# A nanobody on the helical face of the S23 ribosomal protein

The binder covers a helical surface of the S23 ribosomal protein from Bacteria candidate phyla, where charged and polar side chains lie among small hydrophobic patches. It is a nanobody, and it reaches this surface with its three CDR loops and part of its framework.

Target sequence: MFDFEQFPVYQKSEHYYAQALKILSNPKIDKNLKDQLKRASLSIVLNIAEGAGKYAKNDKKNFYVISKGSVNECVAILRILKIEGLIAEESFKVCYDLLLEIAKMLSGLINSMIQGDNRK

Starting binder sequence: EVKLVESGGGLVQPGGSLRLSCAASGSISSFVLMGWYRQTPGKQRDLVADISGRGLTTYGDSVKGRFTISRDNTKNTVYLQMNSLKPEDTAVYYCYGLSATLEEYWGQGTQVTVSS

Every structure and binding outcome described here is a computational prediction, not a measurement. Residues are numbered sequentially along each chain, without an antibody numbering scheme.

Most of the site runs along one target helix, from Glu14 and His15 through Ala18, Gln19, Leu21 and Lys22 to Leu24 and Ser25, with Glu90 and Val94 alongside. The binder's CDR2 lies at the His15 end, CDR1 near the middle and CDR3 toward Ser25. Each variant is made from the best design so far, called the baseline, and is compared with it.

## The two ends of the target helix

L102W enlarges a CDR3 leucine that rests against target Leu21, Leu24 and Ser25. The mutation is predicted to be strongly unfavorable for binding. The variant has no reliably modelled position on the target, so its contacts are unknown. The indole ring may simply be too large for this spot.

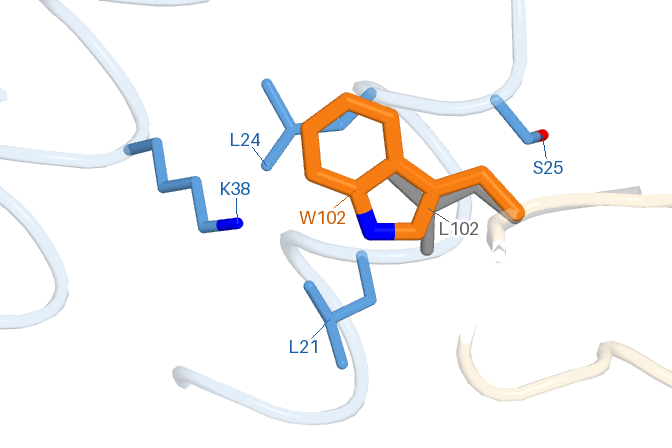
L102W, overlaid on the earlier pose, with the old side chain in gray, the new one in orange and target Leu21, Leu24, Ser25 and Lys38 in blue. These views use one predicted model apiece and draw its polar contacts as dashes; the discussion ignores those that don't recur across predictions.

S29V and S30R change two CDR1 serines that have no regular target contact, while T58I replaces a CDR2 threonine that hydrogen-bonds to target His15 and Gln19 and touches Val94. For this variant, the predicted affinity declines. Ile58 lies against His15 and Val94 but has no hydroxyl to make those bonds. Binder Val32 also loses target Leu21, and neighboring CDR2 contacts with Glu14 and His15 disappear. The missing hydroxyl is a plausible cause, though the CDR1 mutations may contribute.

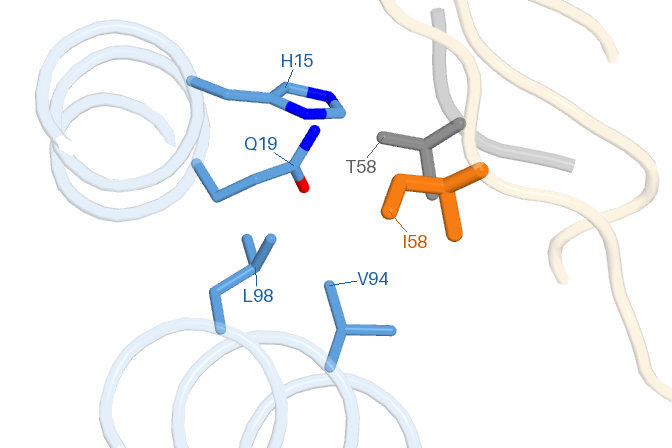
T58I with target His15, Gln19 and Val94.

T57A trims the adjacent CDR2 threonine, whose backbone hydrogen-bonds to target His15. With T57A, the prediction is that the binder may well bind more avidly, and the mutation enters the baseline. Ala57 only grazes His15, and binder Leu56 loses its contact with target Glu14, so the contacts do not explain the gain.

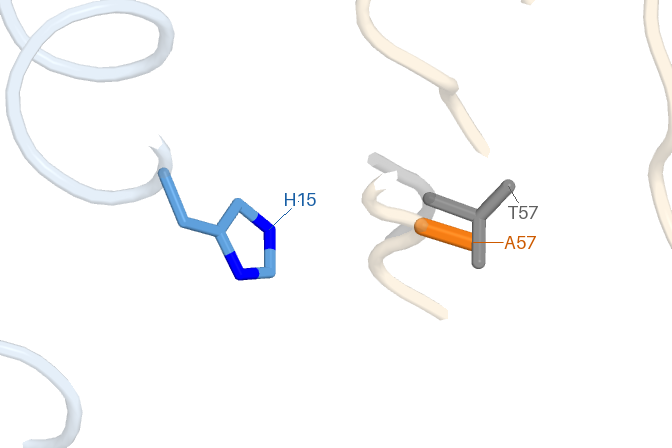
T57A beside target His15.

## The middle of the helix and its flanks

L33Y, R54Y and Y96D alter all three loops. In the baseline, CDR1 Leu33 touches target Ala18 and Lys22, CDR2 Arg54 forms salt bridges with target Glu5 and Glu14, and CDR3 Tyr96 lies against Lys22. With these mutations, the binder is expected to bind far less tightly. No dependable complex emerges. Added bulk at 33, lost charge at 54 and new charge at 96 are all possible causes, and this variant cannot separate them.

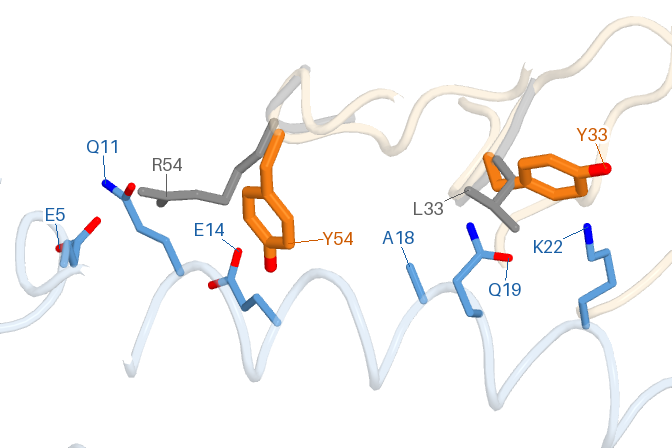
L33Y and R54Y, overlaid on the earlier pose, with target Glu5, Gln11, Glu14, Ala18, Gln19 and Lys22.

L33T, A57Y and Y96F change the leucine on target Ala18 and Lys22, the alanine near target His15 and the tyrosine on Lys22. In summary, the combination is a large predicted setback. The binder's placement becomes uncertain. Threonine offers less hydrophobic surface than leucine and tyrosine needs much more room than alanine, but no single mutation can be blamed.

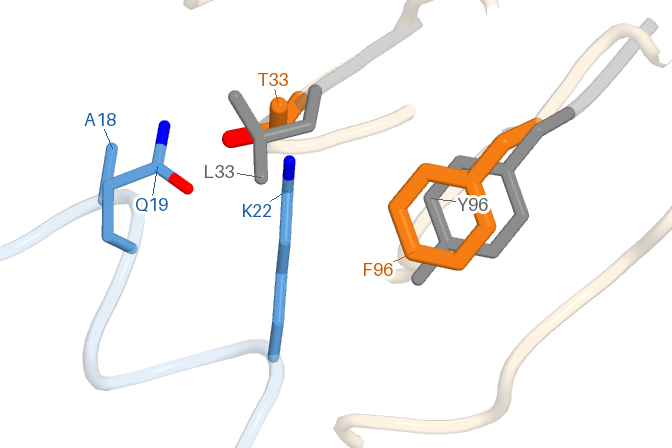
L33T and Y96F with target Ala18, Gln19 and Lys22.

V32L adds one carbon to the CDR1 valine that touches target Leu21. It is computed to be strongly unfavorable for binding, and the variant has no trustworthy bound arrangement. Both residues are hydrophobic, so shape is the likelier issue: leucine reaches farther and branches farther from the backbone.

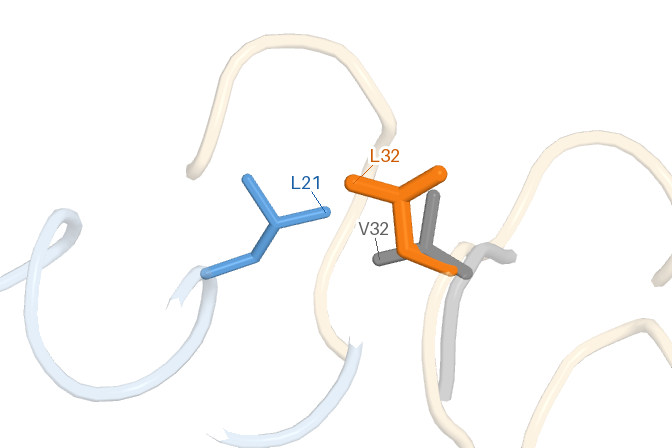
V32L, overlaid on the earlier pose, beside target Leu21.

L33I, D50S and L102I span the site. Binder Leu33 meets target Ala18 and Lys22, and binder Leu102 meets Leu21, Leu24 and Ser25. Asp50 in CDR2 hydrogen-bonds to target Gln19 and forms a salt bridge with Lys22. For this variant, the modelled affinity declines sharply, with no clear binding geometry. Serine lacks the charge and reach of aspartate, which could account for the loss, as could the altered branching of either isoleucine.

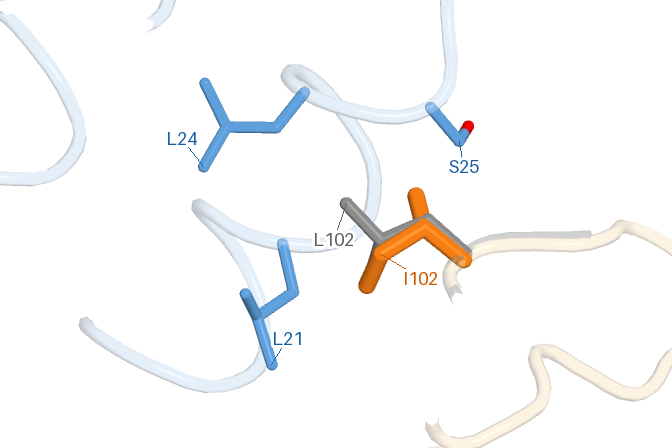
L102I, overlaid on the earlier pose, with target Leu21, Leu24 and Ser25.

T58L changes only the CDR2 threonine that bonds to target His15 and Gln19 and touches Val94. With T58L, the modelled binder may well bind much less avidly. Leu58 touches His15 and Gln19 without hydrogen bonding, and binder Asp50 loses its salt bridge to target Lys22. Together with the earlier isoleucine variant, this suggests that hydrophobic contact is a poor substitute for a hydroxyl between these polar target residues.

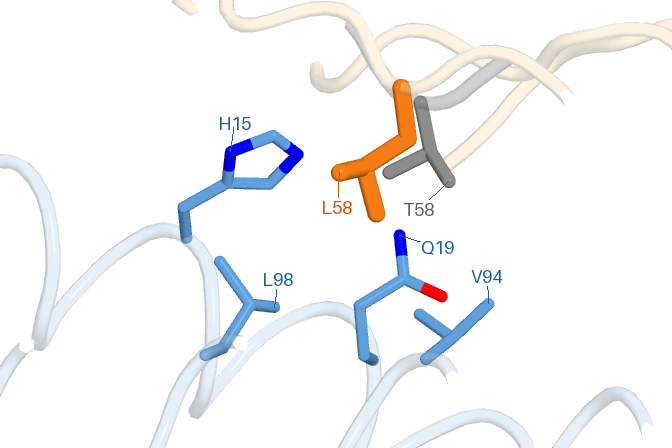
T58L with target His15, Gln19 and Val94.

## CDR3 and the neighboring loops

Y96L exchanges the CDR3 aromatic ring lying against target Lys22 for a smaller aliphatic side chain. With Y96L, the binder is expected to bind more tightly, and the baseline now carries T57A and Y96L. Leu96 keeps the contact with Lys22, while framework Tyr37 switches from hydrogen bonding with that lysine to nonpolar contact. Binder Gln44 and Asp46 reach target Ala88, and binder Leu33 leaves Ala18 and Lys22. Leucine may suit the hydrocarbon stem of the lysine while letting the framework settle closer to the target.

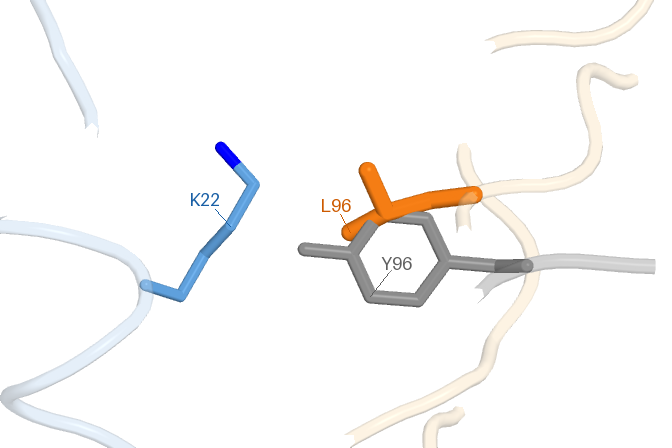
Y96L beside target Lys22.

L98M replaces the binder's CDR3 leucine that touches both target Leu21 and Lys22. The predicted result is a major setback. No convincing complex is left to inspect. Methionine is similarly hydrophobic but unbranched and more flexible, so the position may depend on leucine's particular shape.

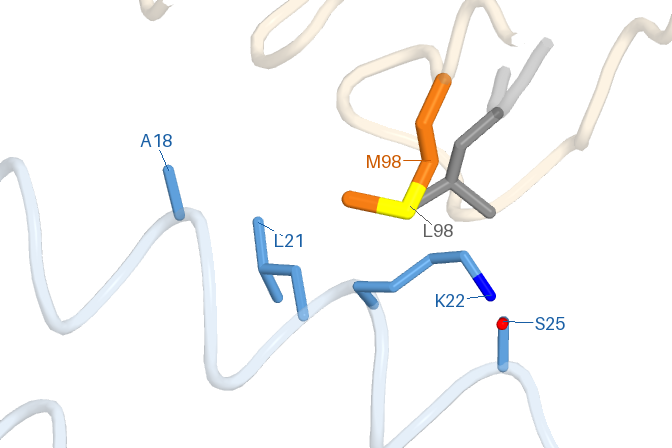
L98M with target Ala18, Leu21, Lys22 and Ser25.

L102S puts a small polar residue in place of the CDR3 leucine on target Leu21, Leu24 and Ser25. It is predicted to be unfavorable for binding. Ser102 hydrogen-bonds to the Leu21 backbone and still touches Leu24 and Ser25. Binder Leu33 gains a contact with target Gln19, and binder Leu47 with target Glu90, but the framework lets go of target Ala88 and Glu89. In this baseline, the new bond apparently does not repay the lost contacts.

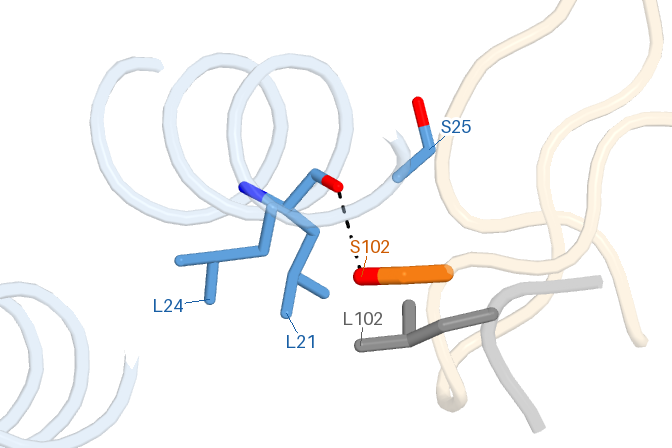
L102S with target Leu21, Leu24 and Ser25.

G53T in CDR2 and S99L in CDR3 change residues with no persistent target contact, while A57T restores threonine where alanine brushes target His15. For this variant, the computed affinity falls steeply. Thr53 and Leu99 find no steady partner, Thr57 only brushes His15, and the framework contacts with target Ala88 and Glu89 are lost. Undoing T57A may cost something, and replacing a glycine may strain CDR2, but neither effect is isolated.

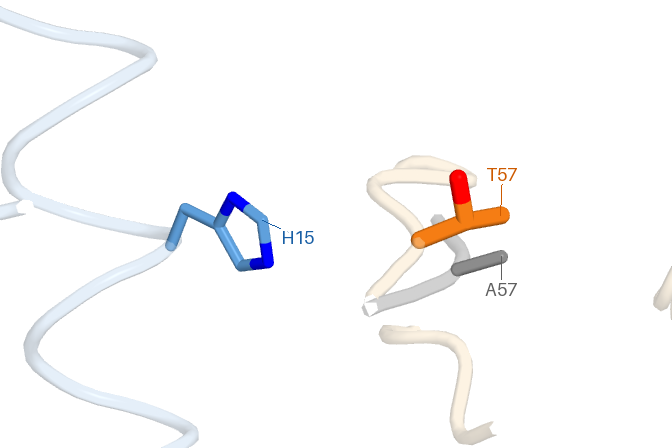
A57T beside target His15.

S29V, earlier part of a triple mutation, now appears alone at a CDR1 position with no lasting target contact. With S29V, the binder may well bind less avidly, according to the prediction. Val29 does not engage the target either, so the contacts leave the decline unexplained.

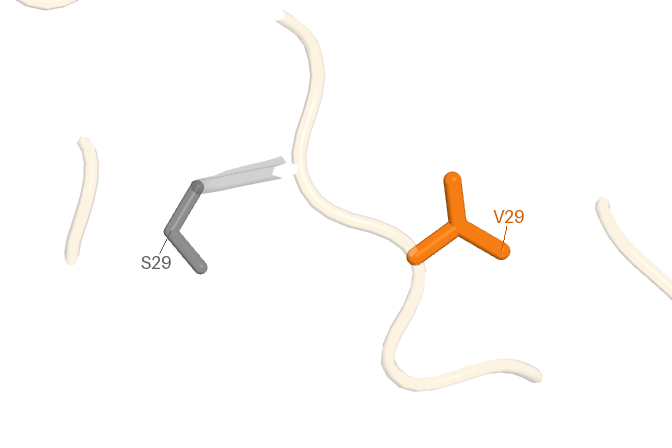
S29V, with the earlier binder overlaid on the new pose and no target residue near enough to draw.

L102V shortens the CDR3 leucine on target Leu21, Leu24 and Ser25 while keeping it hydrophobic. With L102V, the binder is expected to bind less tightly. Val102 touches the same residues, so the contacts alone give no explanation, although a shorter side chain may cover the patch less fully.

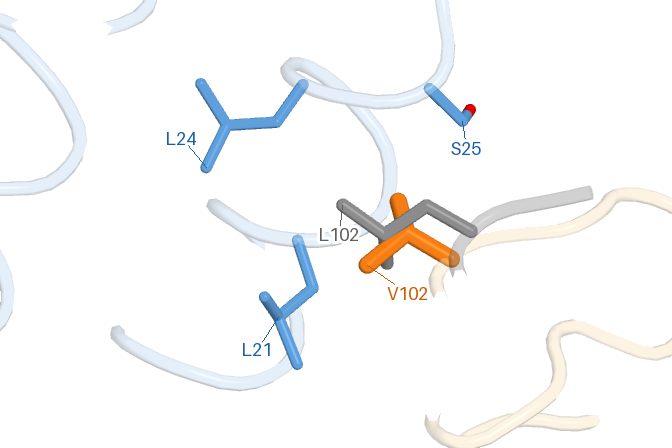
L102V with target Leu21, Leu24 and Ser25.

## Around target Gln19, Lys22 and Ser25

L96W places a large aromatic ring where the baseline's CDR3 leucine meets target Lys22. It amounts to a predicted setback. Trp96 still touches Lys22, but the interface returns toward its arrangement with tyrosine: binder Tyr37 hydrogen-bonds to Lys22, binder Leu33 regains Ala18 and Lys22, and the framework leaves target Ala88. This reversal supports the idea that a smaller side chain at 96 allows a better fit.

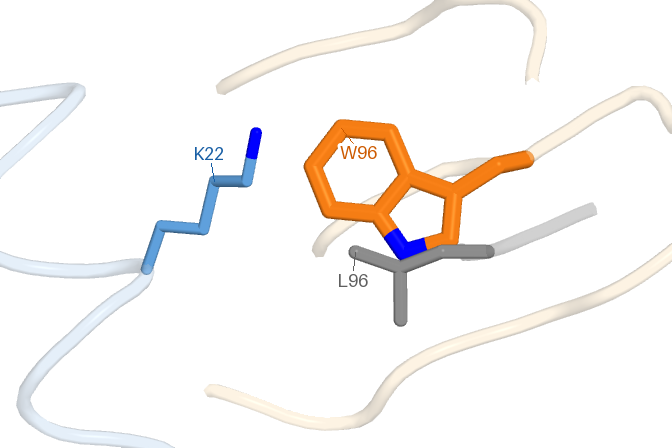
L96W beside target Lys22.

D50W replaces the CDR2 aspartate, which in this baseline hydrogen-bonds to target Gln19. The mutation is modelled as highly unfavorable for binding, and the binder can no longer be placed with confidence. Tryptophan removes the carboxylate that accepts the bond and probably crowds this polar part of the interface.

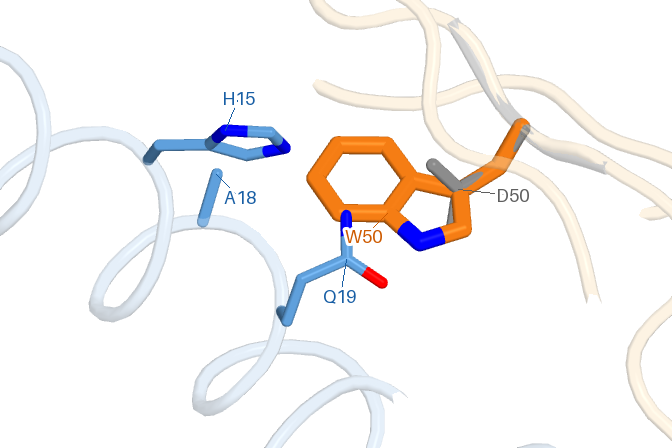
D50W, overlaid on the earlier pose, with target His15, Ala18 and Gln19.

R54G, S99L and L102S combine changes in CDR2 and CDR3. Binder Arg54 by now has no steady target partner, nor does Ser99, while Leu102 rests on target Leu21, Leu24 and Ser25. For this variant, the predicted affinity improves, and all three mutations join the baseline. Ser102 again bonds to the Leu21 backbone and touches Leu24 and Ser25, whereas Gly54 and Leu99 make no regular contact. Binder Leu33 regains target Ala18 and Lys22, and the framework leaves Ala88 and Glu89, putting binder Asp46 near the like charge of target Glu90.

These contacts do not readily explain the gain. L102S is unfavorable alone in the same baseline, so R54G, S99L or both must make the difference, perhaps by changing loop conformation.

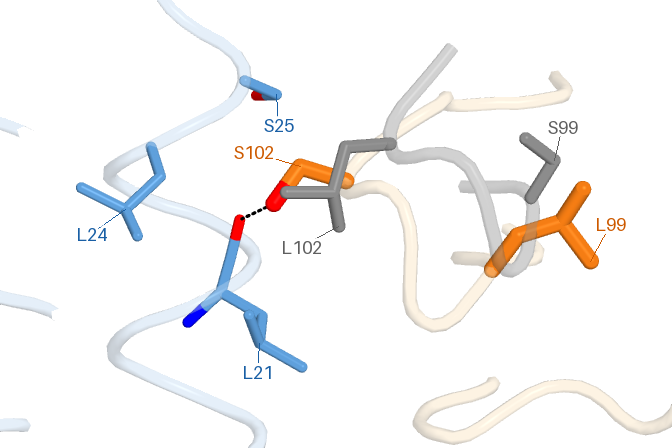
L102S and S99L with target Leu21, Leu24 and Ser25.

L96E introduces a negative charge where the CDR3 leucine lies against target Lys22. With L96E, the modelled binder may well bind far less avidly. Glu96 keeps the contact and adds a salt bridge to Lys22, while the backbone of binder Leu47 loses a hydrogen bond to target Glu90. Removing water from a carboxylate is costly, and here that cost may exceed what the ion pair returns.

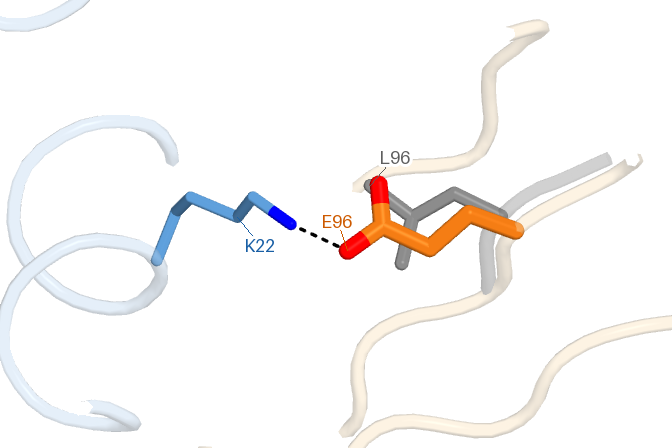
L96E beside target Lys22.

## The interface as a whole

The best design carries R54G, T57A, Y96L, S99L and L102S. It is predicted to bind far better than the starting nanobody, and its interface is modelled with confidence.

Final binder sequence: EVKLVESGGGLVQPGGSLRLSCAASGSISSFVLMGWYRQTPGKQRDLVADISGGGLATYGDSVKGRFTISRDNTKNTVYLQMNSLKPEDTAVYYCLGLLATSEEYWGQGTQVTVSS

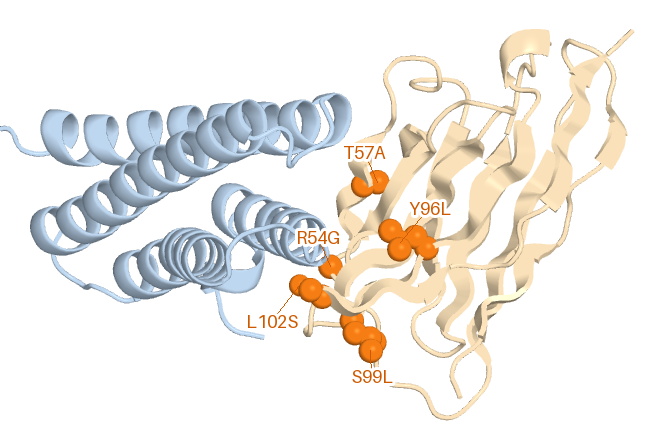
The final complex, with the target in pale blue, the binder in pale orange and the side chains that differ from the start as orange spheres.

The predictions favor closely fitting aliphatic side chains around target Leu21 and Lys22, supplied by binder Val32, Leu33, Leu96 and Leu98 and joined by framework Tyr37. Even conservative replacements at 32 and 98 fare badly, while Leu33 is never changed alone. At 96, leucine is preferred to tyrosine, tryptophan and glutamate. The charge of Lys22 is instead met by binder Glu104, which also hydrogen-bonds to target Ser25, though no variant tests that position.

Around target His15 and Gln19, the predictions favor small polar side chains. In the final model, binder Asp50 bonds to Gln19, Ser52 and Thr58 bond to His15, and Leu56 adds a backbone bond to His15 while covering target Gln11 and Lys12. Alanine is preferred to threonine at binder position 57. At the other end of the site, leucine at 102 outperforms every single replacement tried, and serine comes out ahead only together with Gly54 and Leu99.

The changes to avoid, on these predictions, are tryptophan at 50 or 102, a hydrophobic replacement for Thr58, an acid at 96 and valine at 29. A new salt bridge or hydrogen bond does not by itself improve predicted binding to this target, and loop residues with little or no target contact can still move the outcome either way.